User: The target is FAD:protein FMN transferase from Myxococcota, possibly just one domain of it: MAAAAPLPPRIRRTLELVYGVPGVTAARVWQWHNCVAVGVRPSSACAPAELLGRVEAAVSGLREADETWDFGLLDA

The starting binder is an antibody Fv: VH: EVQLVQSGAEVKKPGSSVKVSCKASGGTFSNSAFSWVRQAPGQGLEWMGGISLMLDTINYAQKFQGRVTITADESTSTAYMELSSLRSEDTAVYYCARRTYDEENGMFTKPSWGQGTLVTVSS VL: NFMLTQPHSVSESPGKTVTISCTRSSGSIGYTNVYWYQQRPGSAPTTVIYRNDQRPSGVPDRFSGSIDSSSNSASLTISGLKTEDEADYYCQSDDSGIFTGVFGGGTKLTVL

Computed backbone of the complex, before any changes:
């Protein structure tokens, strides 16, 4: 059951950077151990592969040593 | 259900400031984004600025930069907009609007609007 | 920084279809979230379309929204016009997802 509590600070910062990328209409971020997963939904006018590349670039500064970051599309 | 109740009408003198409140109920306050929008008599909607509590960001429209301050108080679930150096042209109805981030689908909800606050600036 | 341009007014007969345009001056509208608001005289705005083409619960299905990236515009279409649809309509374009976009100038819809 999803909690109504505030999002963890790292997830909020990641979401801020992801939502700053034009073409992102929805986004979710998961983090566990040394893994971060970022899921986005592209706008209808946006090529998904290009969007994922821009999202990865936008969050690259958040990456810490030995982390694995995965980027993918949210289901429609 | 999200509800927004704004503070009551105010009459202000030129050169003074006004602070309008917007009390939110329903949903998680810290997942909210608020916009402040005004409407002068007979005119359209004019975006003044907004605050995202979830993303920890504040943005102001260039026209109001330096005169508007937008804040929020999580303990009272209330957003505020303060407009300083008031002129007669600032006479308008001031609205707050709120969206809430839905963690289940990664989207913000539709905007919900407050009832509006009439601010009259008269000499 | 961008502007949204809407026609100042449109009018159409009951039962007909009207389309209200909203053209963005810079930056691609296809990478934004577009909202449409209805405002009747003396009332606060209400949301009739959000996230480009989504209709809130309680809004009739004769309201629809669309985006055209080639013309850099959004459209609100109201079919089967009813007299209660007479109102001002505003578009808003938000590229950040955090509710910070500007409004179009508004369109007065008259149903005759």
């Amino acid at each position: 059951m999803a909690a109504a509590a505030p999002l963890p600070p790292r997830i909020r910062r990641t979401l801020e950077l992801v939502y700053g990328v034009p073409g992102v209409t929805a986004a979710r971020v998961w983090q566990w151990h040394n893994c971060v997963a970022v899921g986005v939904r592209p706008s209808s006018a946006c090529a998904p592969a290009e969007l994922l590349g821009r999202v990865e670039a936008a969050v690259s500064g958040l990456r810490e040593a030995d982390e694995t970051w995965d980027f993918g599309l949210l289901d429609a | 259900e999200v509800q927004l109740v704004q503070s009551g009408a105010e009459v202000k003198k030129p050169g003074s400031s006004v602070k309008v409140s917007c009390k939110a109920s329903g949903g998680t306050f810290s997942n909210s984004a608020f916009s402040w929008v005004r409407q002068a008599p007979g005119q359209g909607l004019e975006w003044m600025g907004g605050i995202s509590l979830m993303l920890d960001t504040i943005n102001y429209a260039q026209k109001f930069q330096g005169r508007v301050t937008i804040t929020a108080d999580e303990s009272t679930s209330t957003a505020y907009m303060e407009l300083s150096s008031l002129r007669s042209e600032d006479t308008a109805v001031y609205y707050c609007a709120r969206r809430t981030y839905d963690e289940e689908n990664g989207m913000f909800t539709k905007p919900s609007w407050g009832q509006g606050t009439l601010v009259t600036v008269s000499s | 920084n961008f502007m949204l341009t809407q026609p100042h007014s449109v009018s159409e007969s009951p039962g007909k279809t009207v389309t209200i345009s909203c053209t963005r001056s810079s930056g691609s509208i296809g990478y934004t979230n577009v909202y449409w608001y209805q405002q009747r005289p003396g009332s606060a705005p209400t949301t009739v379309i959000y996230r480009n083409d989504q209709r809130p619960s309680g809004v009739p299905d004769r309201f629809s929204g669309s985006i055209d990236s080639s013309s850099n515009s959004a459209s609100l279409t109201i079919s089967g016009l009813k007299t209660e649809d007479e109102a001002d309509y505003y578009c808003q374009s938000d590229d950040s997802g955090i509710f910070t976009g500007v409004f179009g100038g508004g369109t007065k819809l008259t149903v005759l």

Where do they meet?

Reply: Every structure and outcome here is a computed prediction, untested by experiment. Numbering runs sequentially along each chain, not by an antibody scheme.

In CDR-H2, VH Met54 and Leu55 rest against target Leu7, Leu15 and Glu16. CDR-H3 reaches the same leucines, target Tyr19 and the strand from Ala26 to Arg28. CDR-L1 meets target loop residues Pro22, Gly23, Ser43 and Cys46. Each variant is compared with the parent, the best design up to that point.

User: Would ordering VH Y101I give me a better binder than I have now?

Reply: VH Tyr101, in CDR-H3, lies against target Leu7 and Leu15 and hydrogen-bonds to the Ala27 backbone. The swap gives a worse predicted binder, with no reliable pose. Isoleucine is hydrophobic but lacks tyrosine's reach and hydroxyl, and either loss could matter.

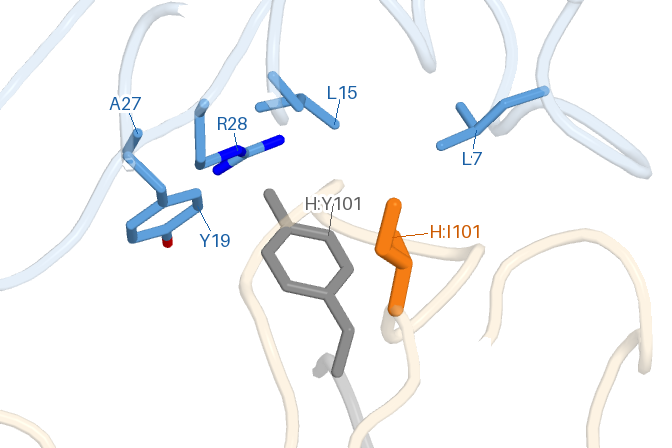
VH Y101I near target Leu7, Leu15 and Ala27, with the old side chain gray, the new one orange and target residues blue. These views use one predicted model apiece and draw its polar contacts as dashes; the text follows the consensus of the predictions, so the two can differ.

User: Does VL G30R hurt or help binding?

Reply: VL Gly30, in CDR-L1, hydrogen-bonds through its backbone to target Ser43. The swap is predicted to do neither, so glycine stays. Arginine keeps that bond, leans on target Ala45 and bonds to its backbone. The cost of ordering a flexible side chain may cancel the gain.

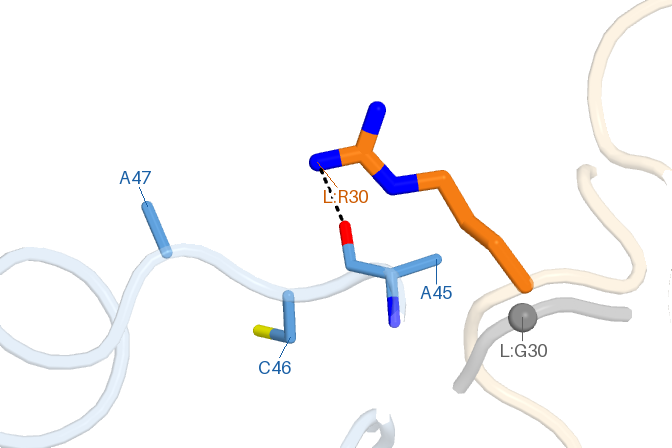
VL G30R beside target Ala45, Cys46 and Ala47.

User: Is VH E103Y enhancing, neutral or detrimental for affinity?

Reply: VH Glu103, in CDR-H3, touches target Leu7, and its backbone bonds to Arg28. The modelled effect is detrimental. No dependable pose emerges, though a bulky ring may fit poorly here, or the negative charge may be useful near target Arg28.

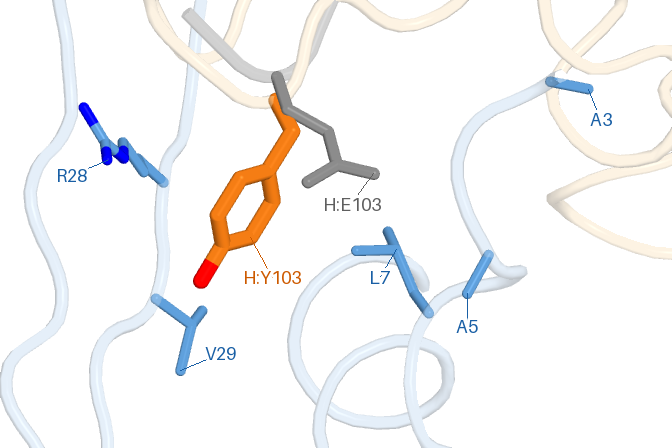
VH E103Y with target Ala5, Leu7 and Arg28.

User: What's the binding outcome of VL T32Y?

Reply: VL Thr32, in CDR-L1, has no consistent contact with the target. The prediction is an improvement, and this variant becomes the parent. The tyrosine settles against target Pro22, while neighboring VL Tyr31 gains contact with target Ala45. Aromatic faces pair well with proline rings, which probably explains the benefit.

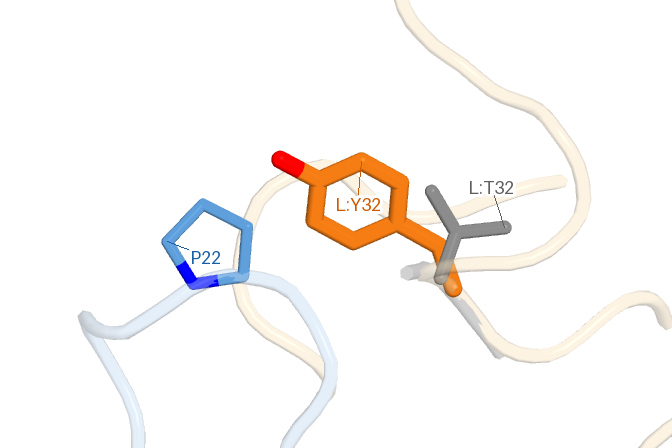
VL T32Y beside target Pro22.

User: Choose one label for VH Y101D: beneficial, detrimental or neutral.

Reply: VH Tyr101 still links target Leu7 and Leu15 with the Ala27 backbone. The computed effect is strongly detrimental, with no trustworthy pose. Aspartate probably falls short of that backbone and puts a charge beside nonpolar leucines.

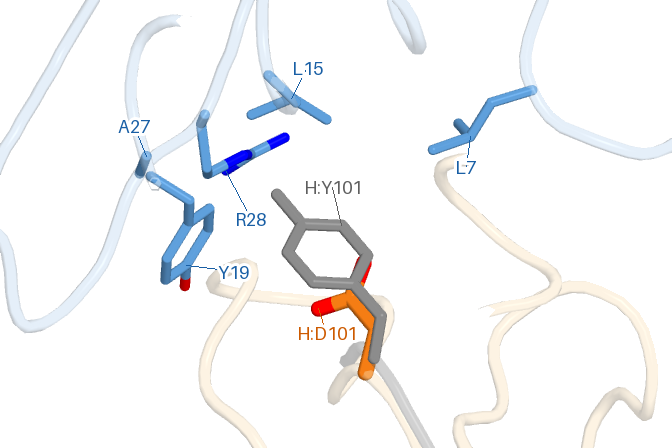
VH Y101D laid onto the parent's pose, near target Leu7, Leu15 and Ala27.

User: What does VH Y101I do to binding in this newer parent?

Reply: It removes the same tyrosine from target Leu7, Leu15 and Ala27. Predicted binding is greatly reduced, and the pose is again uncertain. The added CDR-L1 contact apparently cannot compensate.

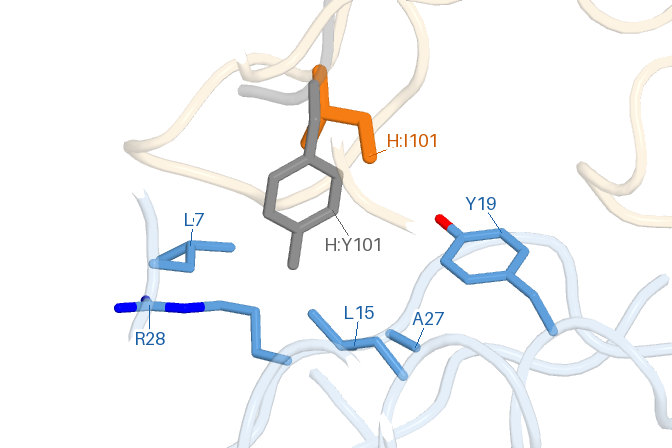
VH Y101I overlaid on the parent's pose, with target Leu7, Leu15 and Ala27.

User: Would VH Y101F give me a better binder?

Reply: The tyrosine's ring meets target Leu7 and Leu15, and its hydroxyl bonds to Ala27. Expect a far worse binder, with no settled pose. Phenylalanine lacks only the hydroxyl, which points to that hydrogen bond as an anchor of the interface.

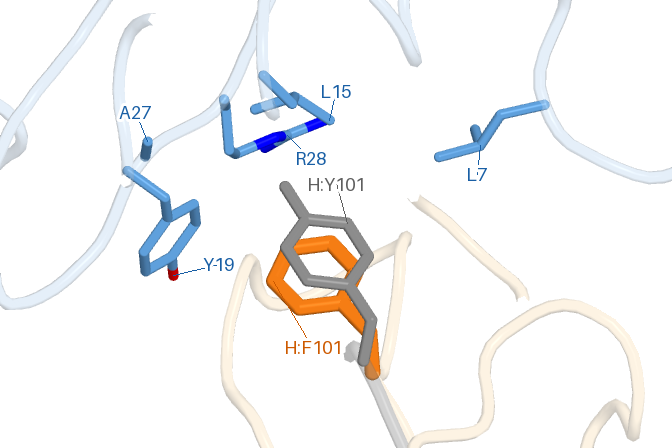
VH Y101F placed on the parent's pose, near target Leu15, Tyr19 and Ala27.

User: Say whether VH Y101L hurts or helps.

Reply: This also replaces the tyrosine spanning the target's two leucines and Ala27. It hurts predicted binding badly, leaving no reliable placement. Leucine should suit nonpolar neighbors, so hydrophobicity alone seems insufficient.

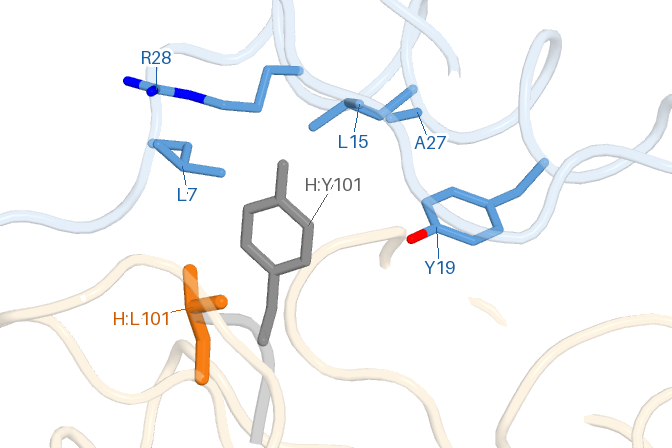
VH Y101L laid onto the parent's pose, beside target Leu7, Leu15 and Ala27.

User: How would you classify the effect of VH G106Y on affinity?

Reply: VH Gly106, in CDR-H3, uses its backbone to hydrogen-bond with target Tyr19 and the backbone of Ala27. The swap is predicted to be detrimental, and the pose is unresolved. Backbone pairing needs a close approach, which a large side chain plausibly blocks.

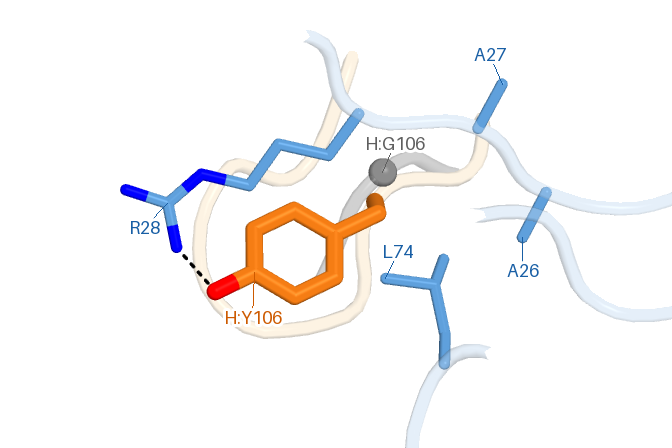
VH G106Y with target Ala26, Ala27, Arg28 and Leu74.

User: What's the outcome of VH M54Y, Y101F and G106I together?

Reply: In this parent, VH Met54 and Tyr101 both touch target Leu7 and Leu15. VH Tyr101 and Gly106 bond to target Ala27, the glycine also to Tyr19. The result is a large reduction in computed binding, without a credible pose. Y101F does similar damage alone, so the other swaps cannot be judged.

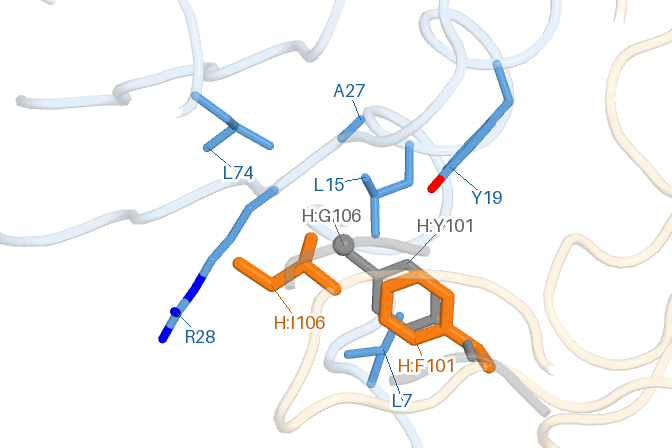
VH G106I and Y101F among target Leu7, Leu15, Tyr19 and Ala27.

User: Which label fits VH Y101V: beneficial, detrimental or neutral?

Reply: The contacts at stake are again target Leu7, Leu15 and Ala27. The prediction is strongly detrimental, with no dependable pose. Valine is short and has no hydroxyl, so it probably sacrifices both packing and the hydrogen bond.

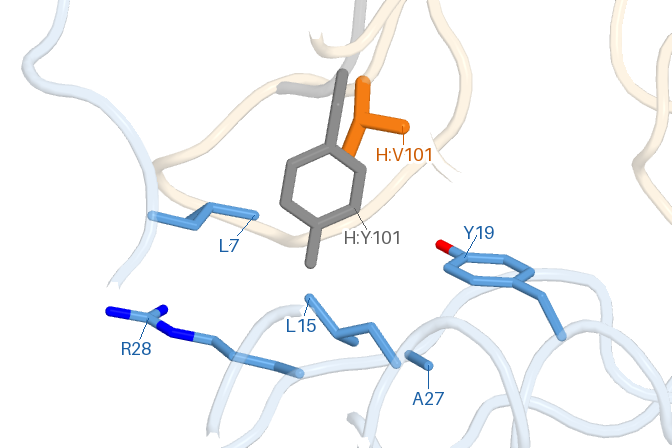
VH Y101V near target Leu7, Leu15 and Ala27.

User: Summarize the binding consequence of VH L53V, Y101F and F108M.

Reply: The backbone of VH Leu53, in CDR-H2, bonds to target Arg12. In CDR-H3, VH Phe108 rests on target Tyr19, and VH Tyr101 holds the leucines and Ala27. Modelled binding is sharply reduced, and the pose is unclear. The missing hydroxyl could account for this, whatever the other swaps do.

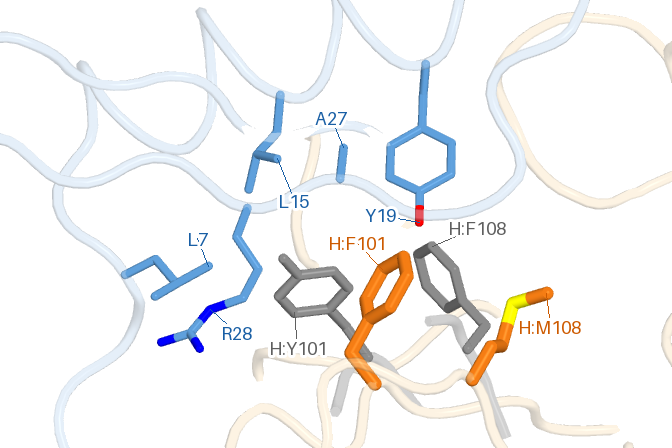
VH Y101F and F108M overlaid on the parent's pose, with target Leu15, Tyr19 and Ala27.

User: Would combining VH Y101L, VH M107G and VL Y31G give me a better binder?

Reply: Besides VH Tyr101's contacts, this involves VH Met107, against target Ala26 and Arg41, and VL Tyr31, which touches target Pro22, Gly23, Ala45 and Cys46 and pairs backbones with Gly23. The predicted binder is far worse, with no convincing pose. Both chains probably lose packing, although Y101L alone already causes a large drop.

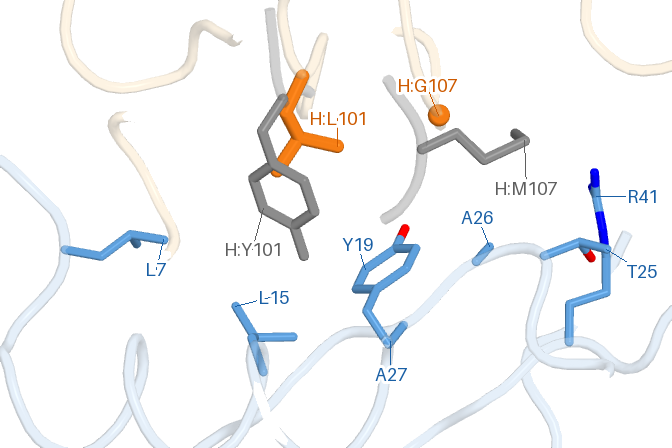
VH Y101L and M107G laid onto the parent's pose, near target Leu15, Ala26, Ala27 and Arg41.

User: Does VH N31Y hurt or help?

Reply: VH Asn31, in CDR-H1, only grazes target Leu7. The swap does neither in the prediction, so asparagine stays. Tyrosine lies against target Leu7 and Arg12 and bonds to the Leu7 backbone. Elsewhere, VH Met107 loses target Arg41 and VL Tyr31 loses target Pro22, while a like-charge approach between VL Arg51 and target Arg41 disappears. Gains and losses may simply balance.

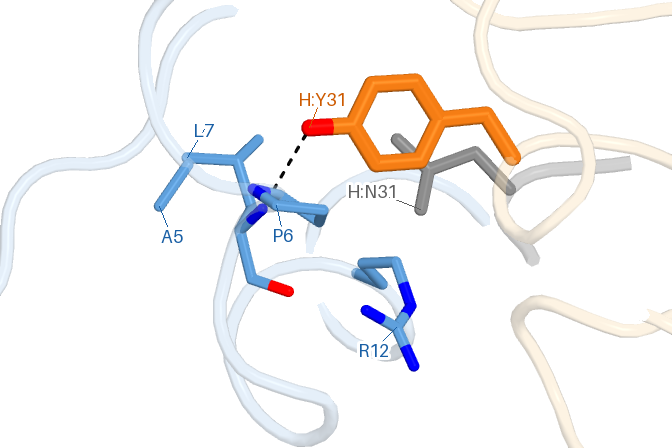
VH N31Y, with the parent laid onto the new pose, near target Pro6, Leu7 and Arg12.

User: Classify VL S28N: enhancing, neutral or detrimental?

Reply: VL Ser28, in CDR-L1, makes no lasting target contact. The computed effect is enhancing, and this becomes the parent. Asparagine just brushes target Ala45, and on the other chain VH Thr28 gains contact with target Ala4. A small shift in docking is possible, but the contacts do not clearly explain the gain.

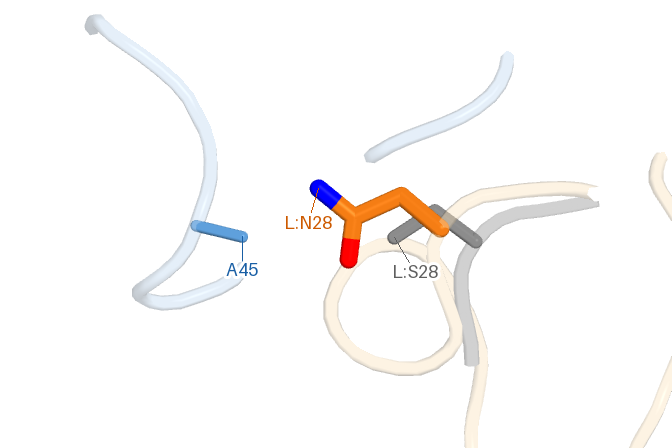
VL S28N beside target Ala45.

User: What happens to binding with VH S30Y, VH E104D and VL Y32F?

Reply: VH Ser30, in CDR-H1, skims target Pro6. The backbone of VH Glu104, in CDR-H3, bonds to target Arg28, and VL Tyr32 sits on target Pro22. An improvement is predicted, and all three swaps pass into the parent. VH Tyr30 now rests against target Pro6, while VH Asp104 and VL Phe32 keep the earlier contacts. Another ring on a proline is an appealing explanation, but no variant isolates it.

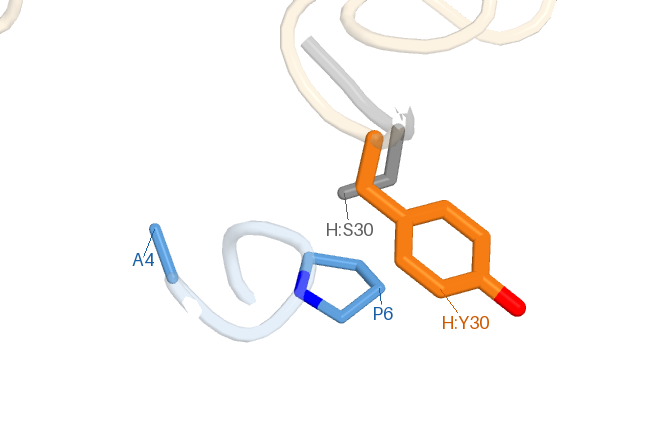
VH S30Y with target Ala4 and Pro6.

User: Is VH M54V beneficial, detrimental or neutral?

Reply: VH Met54 now leans on target Leu7. The swap is modelled as beneficial and is carried forward. Valine makes only glancing contact with target Leu7 and Arg12, but the VH Leu53 backbone gains a bond to Arg12 that the preceding parent lacks. The smaller side chain may let CDR-H2 settle against the helix.

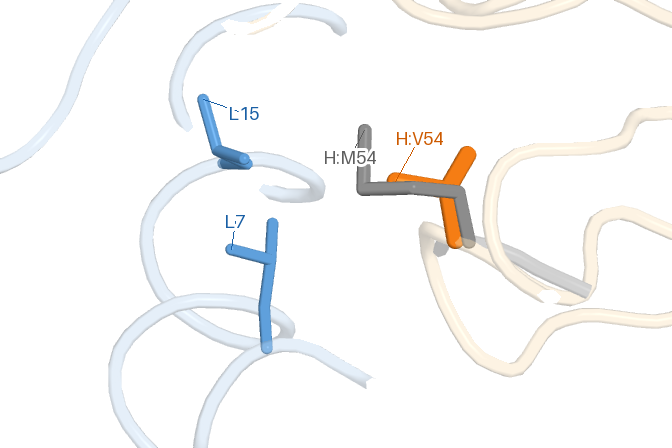
VH M54V near target Leu7 and Leu15.

User: Sum up the binding consequence of VH M107G alone.

Reply: VH Met107 lies across target Ala26 and Arg41. Predicted binding is reduced, so methionine stays. Glycine hardly reaches target Tyr19 and Ala26, and probably leaves the strand surface uncovered while loosening CDR-H3.

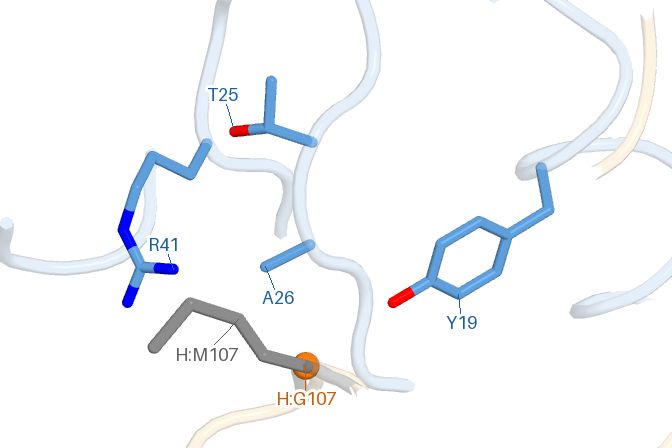
VH M107G with target Tyr19, Thr25, Ala26 and Arg41.

User: Which design comes out best overall?

Reply: The current parent, carrying VH S30Y, M54V and E104D with VL S28N and T32F. It is predicted to bind far better than the start, with a confidently modelled interface: VH: EVQLVQSGAEVKKPGSSVKVSCKASGGTFYNSAFSWVRQAPGQGLEWMGGISLVLDTINYAQKFQGRVTITADESTSTAYMELSSLRSEDTAVYYCARRTYDEDNGMFTKPSWGQGTLVTVSS VL: NFMLTQPHSVSESPGKTVTISCTRSSGNIGYFNVYWYQQRPGSAPTTVIYRNDQRPSGVPDRFSGSIDSSSNSASLTISGLKTEDEADYYCQSDDSGIFTGVFGGGTKLTVL

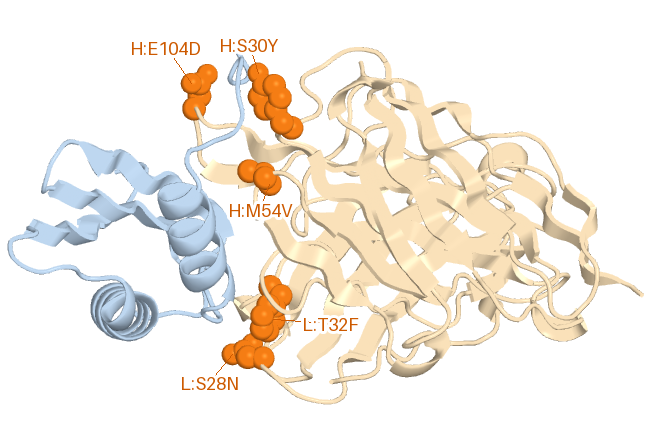
The whole final complex, with the target pale blue, the binder pale orange and side chains that differ from the start as orange spheres.

User: What does this target want from a binder?

Reply: The predictions favor a CDR-H3 fitted closely to the target strand around Ala27. That means tyrosine at VH 101, with its ring on target Leu7 and Leu15 and its hydroxyl on the Ala27 backbone. They also favor glycine at VH 106 for backbone pairing, methionine at VH 107 to cover target Ala26 and Arg41, and glutamate over tyrosine at VH 103.

Around that core, they favor an aromatic ring at VL 32 against target Pro22, compact valine at VH 54 and, for unclear reasons, asparagine at VL 28. Tyrosine at VH 30, on target Pro6, has support only in combination.

They argue against replacing VH Tyr101, even with phenylalanine, adding bulk at VH 106 or stripping the side chain from VH 107. Extra contacts alone, as with VL Arg30 or VH Tyr31, need not improve predicted binding.